User: The target is SiaC, a bacterial phosphoprotein involved in biofilm regulation.

Target sequence: MTQGSDNPFDPPALVGEDLSFEATRSTPEVYCDWNKGHIRMAGESYPENPYEMFDSIISWVEHYLQHANRPLVVELELNYLNTSSVRAMIEILDLLQDAHDHGKSAAVRWIYDPRNPRSSEMAEEFMEDYSFAFLIGMTAS

Starting minibinder: NEEIEEAKEILRALFEEYKDYFIVKESSLEQLLDMLFAEDDEEEYSEVMAEMLIGFFEAAAELKREQQ

Expert: All structures and outcomes here come from computational prediction, and real binding may differ.

User: What does Phe56Gly do in the binder's third helix?

Expert: Predicted binding is stronger. Phe56 lies against the target's Arg109, Ile111, Leu135 and Gly137, whereas glycine only grazes Arg109. Elsewhere, binder Ile23, Met35 and Met52 gain contact with target Met127, Pro71 and Glu75, respectively. The ring may prop the helix away from the target's strands, so that removing it lets the binder settle. This variant becomes the reference.

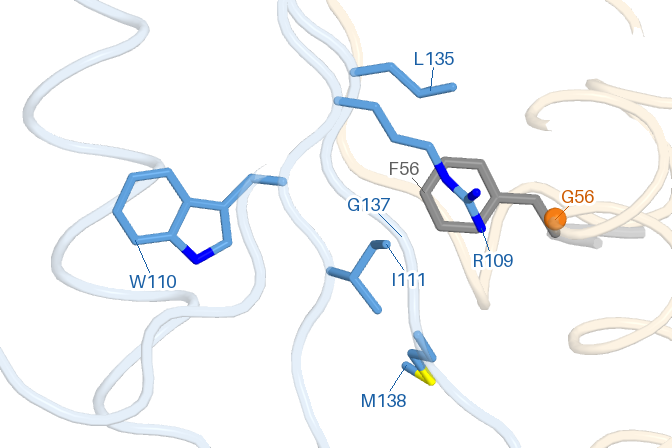
Phe56Gly near target Arg109, Ile111, Leu135 and Gly137, with the old side chain gray, the new one orange and target residues blue. Dashes in these pictures mark polar contacts in a single prediction; only those that persist from model to model count as bonds in the text.

User: What about Met52Tyr with Leu53Lys, in the same helix?

Expert: Predicted binding is much weaker, and the reference stays. The model cannot place this binder reliably, so its new contacts are unknown. In the reference, Met52 fits against the target's Val73, Glu75 and Arg109, and Leu53 brushes target Leu135. A rigid tyrosine might not fit where methionine bends, or lysine might bring charge into greasy surroundings.

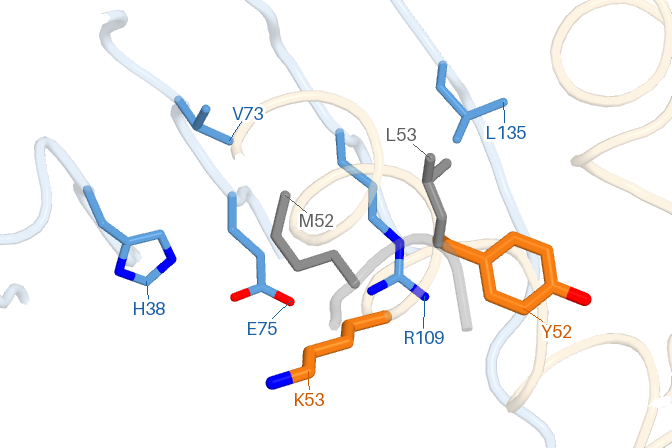
Met52Tyr and Leu53Lys overlaid on the reference pose, near target Val73, Glu75, Arg109 and Leu135.

User: How does Lys25Arg with Ala59Gln fare?

Expert: This pair gives stronger predicted binding and becomes the reference. In the binder's first loop, Lys25 hydrogen-bonds to the backbone of target Met127 and Tyr130. Arginine, whose tip can donate in several directions, keeps those bonds and adds the backbone of Phe132. In the third helix, Ala59 hardly reaches the target, while glutamine hydrogen-bonds to its Thr139 and the backbone of Ala140. Either change could account for the gain.

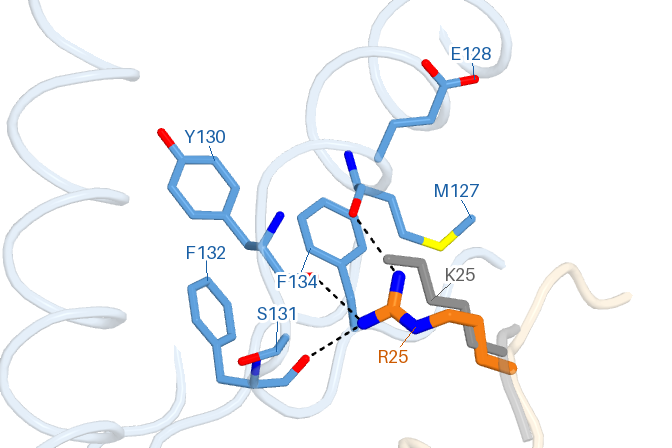
Lys25Arg beside target Met127, Tyr130 and Phe132.

User: And Leu14Lys in the first helix, with Leu32Met in the second?

Expert: Predicted binding is about the same, so neither is kept. Binder position 14 has no lasting contact with the target as either residue. Leu32 touches target Ala133 and Leu135, and methionine retains only Leu135. Binder Glu43 gains hydrogen bonds to target Ser105, perhaps offsetting contacts lost by binder Phe15, Tyr21 and Phe22.

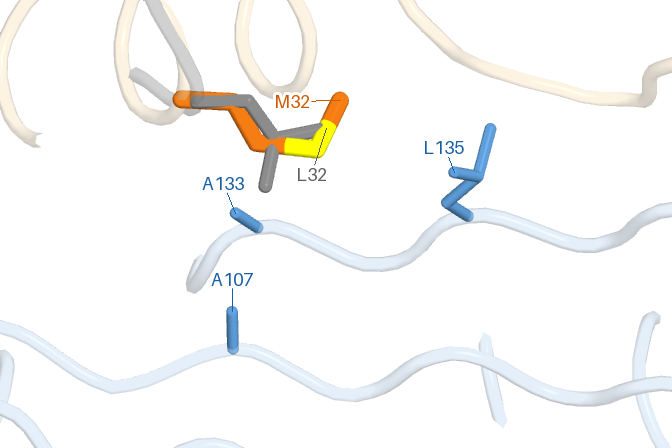
Leu32Met near target Ala107, Ala133 and Leu135.

User: What does Leu32Met do alone?

Expert: Again predicted binding hardly moves, and the reference stands. Methionine gives up target Ala133 but still covers Leu135, suggesting that either hydrophobic side chain can serve here.

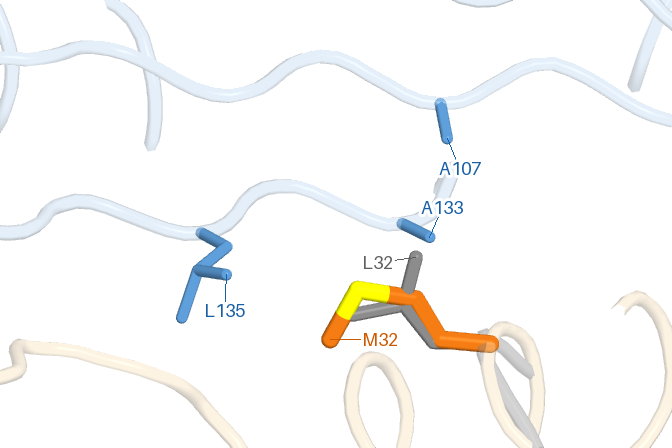
Leu32Met with target Ala107, Ala133 and Leu135.

User: What happens with Phe15Tyr in the first helix and Phe22Val in the loop after it?

Expert: The prediction is for far weaker binding, and both are dropped. Both phenylalanines rest on the target's Leu135. Tyr15 loses that contact, while Val22 keeps it but no longer reaches target Gly137. The backbone hydrogen bond between binder Tyr21 and target Met138 also disappears. Phe15 loses its contact in the Leu32Met variants at no apparent cost, which casts suspicion on the smaller residue at 22, though the added hydroxyl could also matter.

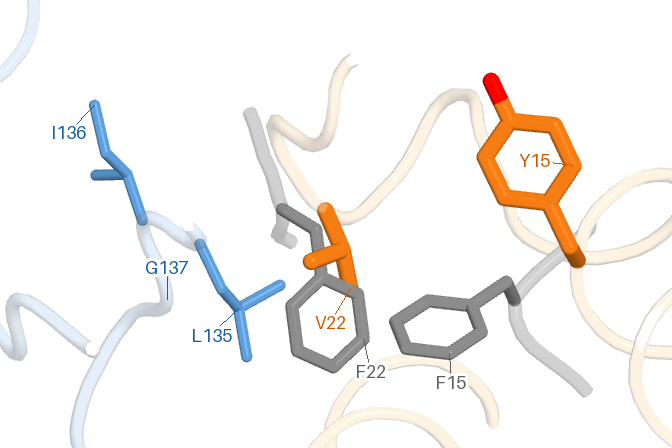
Phe22Val and Phe15Tyr near target Leu135, Ile136 and Gly137.

User: And Phe22Thr by itself?

Expert: Predicted binding is much weaker, so Phe22 stays. Threonine loses the target's Leu135 and Gly137 and only skims Ile136. Farther away, binder Gln59 loses its hydrogen bond to target Thr139. A small polar residue probably cannot cover this hydrophobic stretch of strand, and the ring may also help hold the binder's loop in shape.

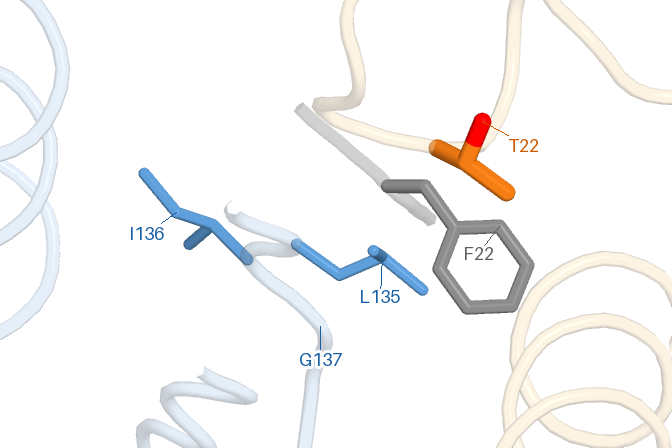
Phe22Thr beside target Leu135, Ile136 and Gly137.

User: What about Val24Ile in that loop, with Met35Trp in the second helix?

Expert: Together they weaken predicted binding and are not kept. Ile24 meets target Leu135 just as valine does. Met35 lies across the target's Pro71, Ser105, Ala106 and Ala107, while tryptophan gives up Pro71 and hydrogen-bonds to Ser105. Binder Leu32 also loses target Leu135. The bulky ring may displace the helix, though a contribution from isoleucine cannot be excluded.

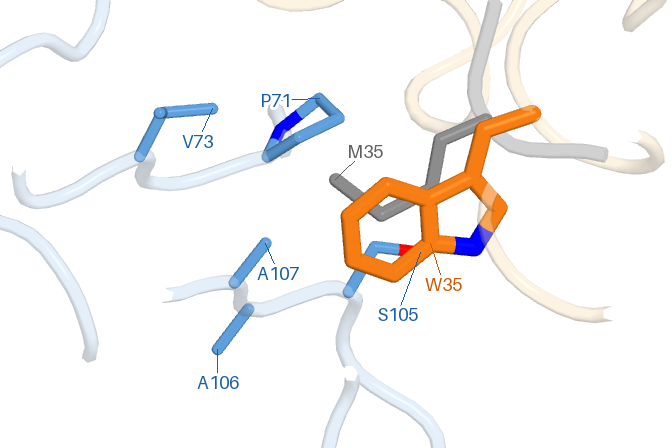
Met35Trp near target Pro71, Ser105, Ala106 and Ala107.

User: Does Glu44Asn, in the loop before the third helix, make a difference?

Expert: Predicted binding is essentially unchanged, and the reference stays. Glu44 only brushes the target's Asn35 and Lys36, and asparagine just Asn35. In this pose, the charge seems to contribute little.

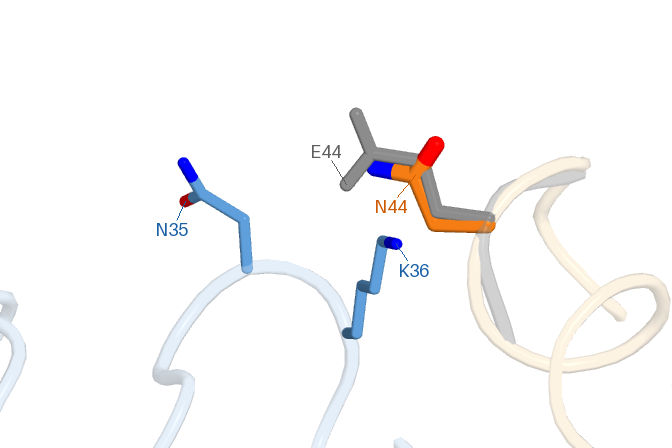
Glu44Asn near target Asn35 and Lys36.

User: How about Val48Ala with Met52Phe, both in the third helix?

Expert: Binding is predicted to be weaker, so the pair is set aside. Ala48 keeps valine's contacts with target Lys36 and His38. Phe52 retains the target's Val73 and Arg109 but trades Glu75 for Ala107, Val108 and Leu135. Meanwhile, binder Tyr21 loses its backbone bond to target Met138. As with tyrosine, a ring at 52 may shift the helix unfavorably, although neither ring is tested alone.

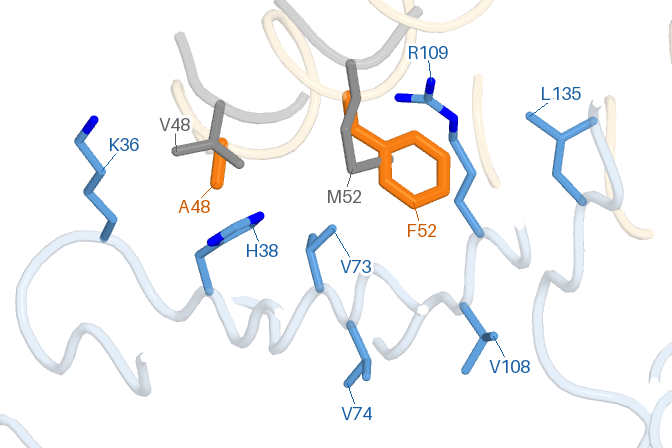
Met52Phe and Val48Ala near target Lys36, His38, Val73, Arg109 and Leu135.

User: What comes of Phe22Tyr with Gly56Gln?

Expert: Predicted binding is far weaker, and the reference holds. No dependable arrangement of the complex emerges, so any explanation is tentative. Tyrosine could push a hydroxyl into the hydrophobic site Phe22 occupies by target Leu135 and Gly137. Glutamine could also be too polar for the space glycine leaves near target Arg109.

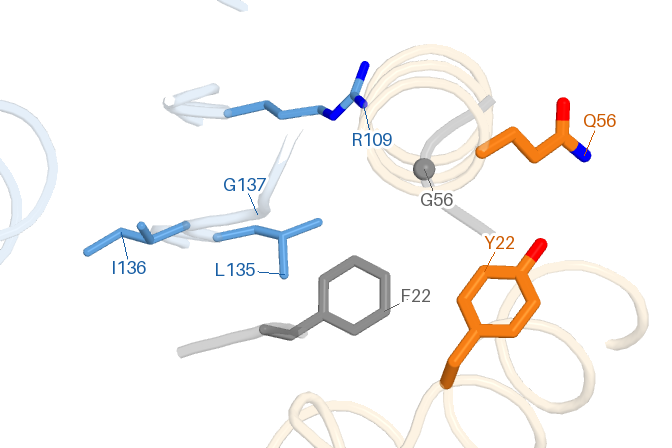
Phe22Tyr and Gly56Gln overlaid on the reference pose, near target Arg109, Leu135 and Gly137.

User: And Gln59Phe?

Expert: This change makes predicted binding much weaker and is discarded. Glutamine hydrogen-bonds to the target's Thr139 and the backbone of Ala140, whereas phenylalanine merely leans on Ala140. Binder Met35, Met52 and Glu62 lose contacts too, suggesting that the ring disturbs how the binder sits.

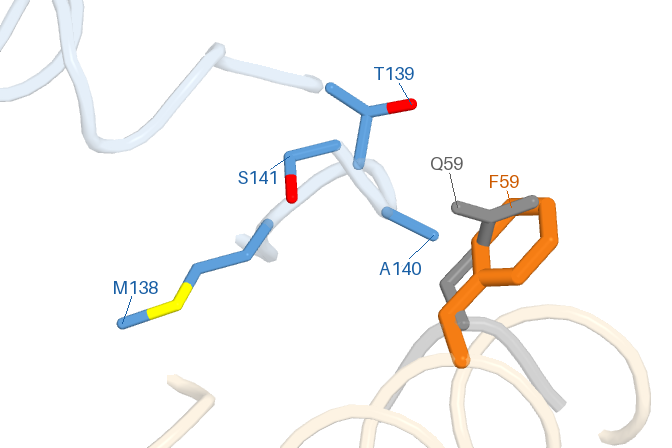
Gln59Phe beside target Met138, Thr139 and Ala140.

User: What if Gly56Leu is combined with Gln59Ser?

Expert: Predicted binding stays level, leaving the reference in place. Leu56 lightly touches target Arg109, as glycine does, plus Leu135 and Gly137. Ser59 gives up glutamine's hydrogen bonds, while binder Glu43 gains bonds to target Ser105. Binder Phe22 loses its contacts, so its importance may partly lie in shaping the binder. The bonds at 59 look dispensable in this combination, which suggests that bulk is part of the trouble with phenylalanine there.

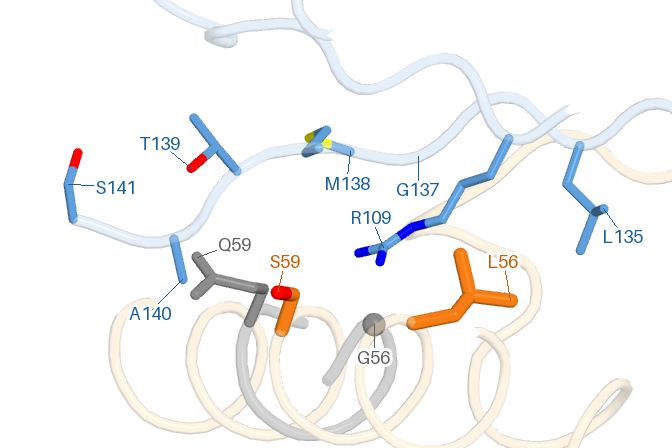
Gln59Ser and Gly56Leu near target Arg109, Leu135, Gly137, Thr139 and Ala140.

User: What about Leu32Met together with Val48Ala?

Expert: Predicted binding is stronger, and this variant is the new reference. Met32 again touches only target Leu135. Ala48 keeps the target's His38 and exchanges Lys36 for Val73. In the preceding loop, binder Glu44 now meets target Asn69 and Arg70, and binder Ser46 meets Pro71, although Tyr21 loses its backbone bond to target Met138. Leu32Met alone is neutral, so the gain probably comes from alanine or the combination. A smaller side chain may let this end of the helix approach more closely.

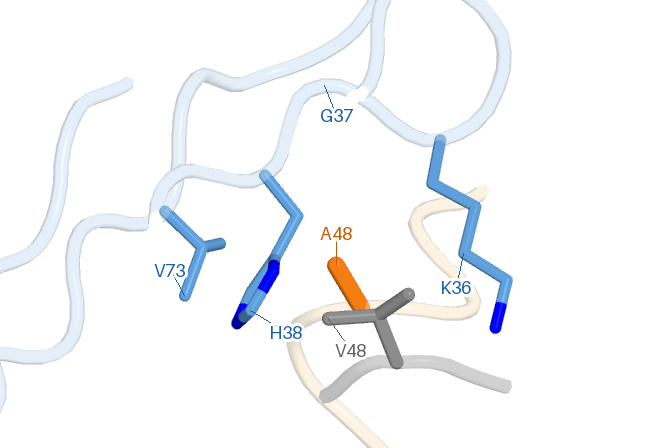
Val48Ala near target Lys36, His38 and Val73.

User: On that reference, what do Glu44Asn and Glu66Gln do?

Expert: Predicted binding remains much the same, so neither is carried forward. Glu44 now has a salt bridge to target Arg70 and a backbone hydrogen bond with Asn69. Asparagine loses these but bonds to target Ser105, which may compensate. Near the end of the binder's third helix, position 66 only grazes target Ala140 either way.

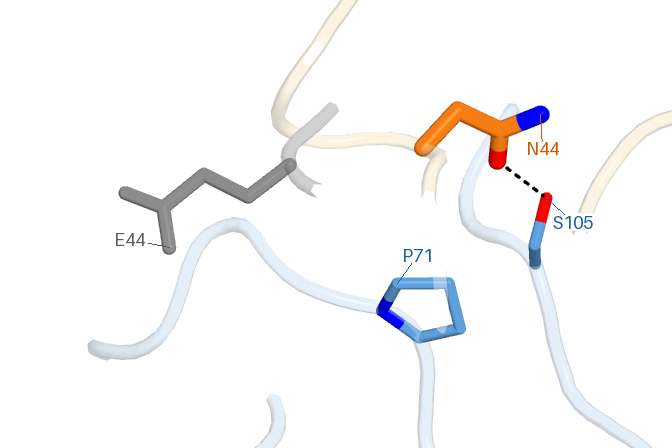
Glu44Asn near target Pro71 and Ser105, with the reference binder overlaid on the variant's pose.

User: And Gly55Ser in the third helix, with Glu66Gln?

Expert: There is no clear shift in predicted binding, and the reference stays. Serine hydrogen-bonds to target Arg109, which glycine hardly touches, and Gln66 remains peripheral. Binder Tyr21 also regains its backbone bond to target Met138. The contacts do not explain why these additions bring no benefit.

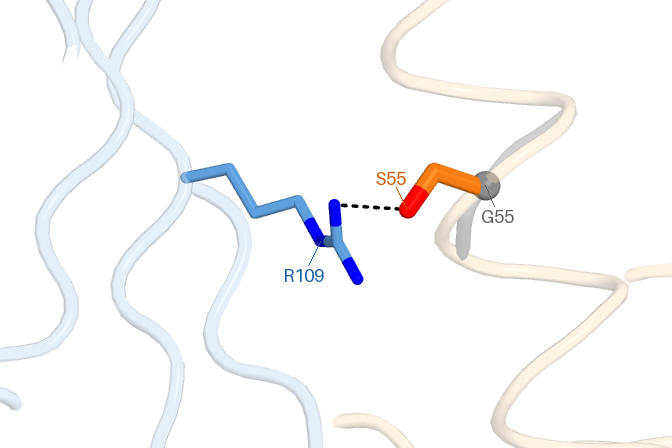
Gly55Ser beside target Arg109.

User: What about Ser28Trp in the second helix, with Gly55Tyr?

Expert: Weaker binding is predicted, and both are left out. Ser28 hydrogen-bonds to the backbone of target Phe134. Tryptophan bonds to the Phe132 backbone instead and spreads over the target's Met127, Ala133 and Phe134, while binder Arg25 loses its bonds to Met127 and Phe132. Tyr55 makes only glancing contact with target Arg109 and Thr139. Tryptophan may crowd out the arginine, though the two changes cannot be separated.

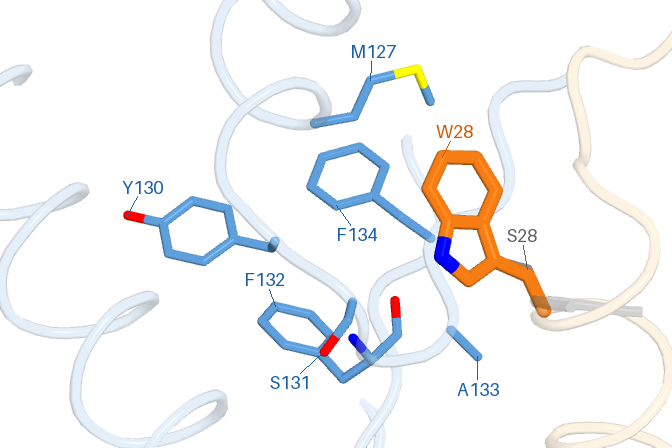
Ser28Trp near target Met127, Phe132, Ala133 and Phe134.

User: Which design comes out best overall?

Expert: The current reference, carrying Lys25Arg, Leu32Met, Val48Ala, Phe56Gly and Ala59Gln. Its predicted binding is much stronger than the starting design's, and its interface is modelled with confidence.

Final sequence: NEEIEEAKEILRALFEEYKDYFIVRESSLEQMLDMLFAEDDEEEYSEAMAEMLIGGFEQAAELKREQQ

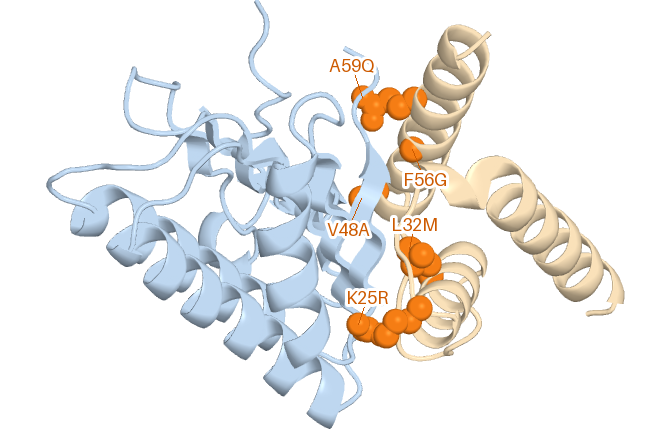
The final complex, with the target pale blue, the binder pale orange and side chains that differ from the start as orange spheres.

User: What does this target want from a binder?

Expert: The predictions favor hydrophobic cover for the target's Leu135, supplied by binder Phe22, Val24 and leucine or methionine at 32, with Ile23 pairing backbone to backbone with target Ile136. Phenylalanine is preferred at 22, where every variant with a replacement has far weaker predicted binding.

Around that patch, they favor hydrogen-bond donors. Binder Arg25, Ser28 and Gln31 engage the target's backbone from Met127 to Phe134, and Gln59 reaches its Arg109 and Thr139, although serine is tolerated at 59 alongside Leu56.

Against the target's sheet, they favor flexible methionines at binder positions 35 and 52, with small residues at 48 and 56. Binder positions 14, 44 and 66 appear more forgiving. The main thing to avoid is added aromatic bulk: phenylalanine at 56 or 59 weakens predicted binding, and rings at 28, 35, 52 and 55 appear only in paired changes that do likewise.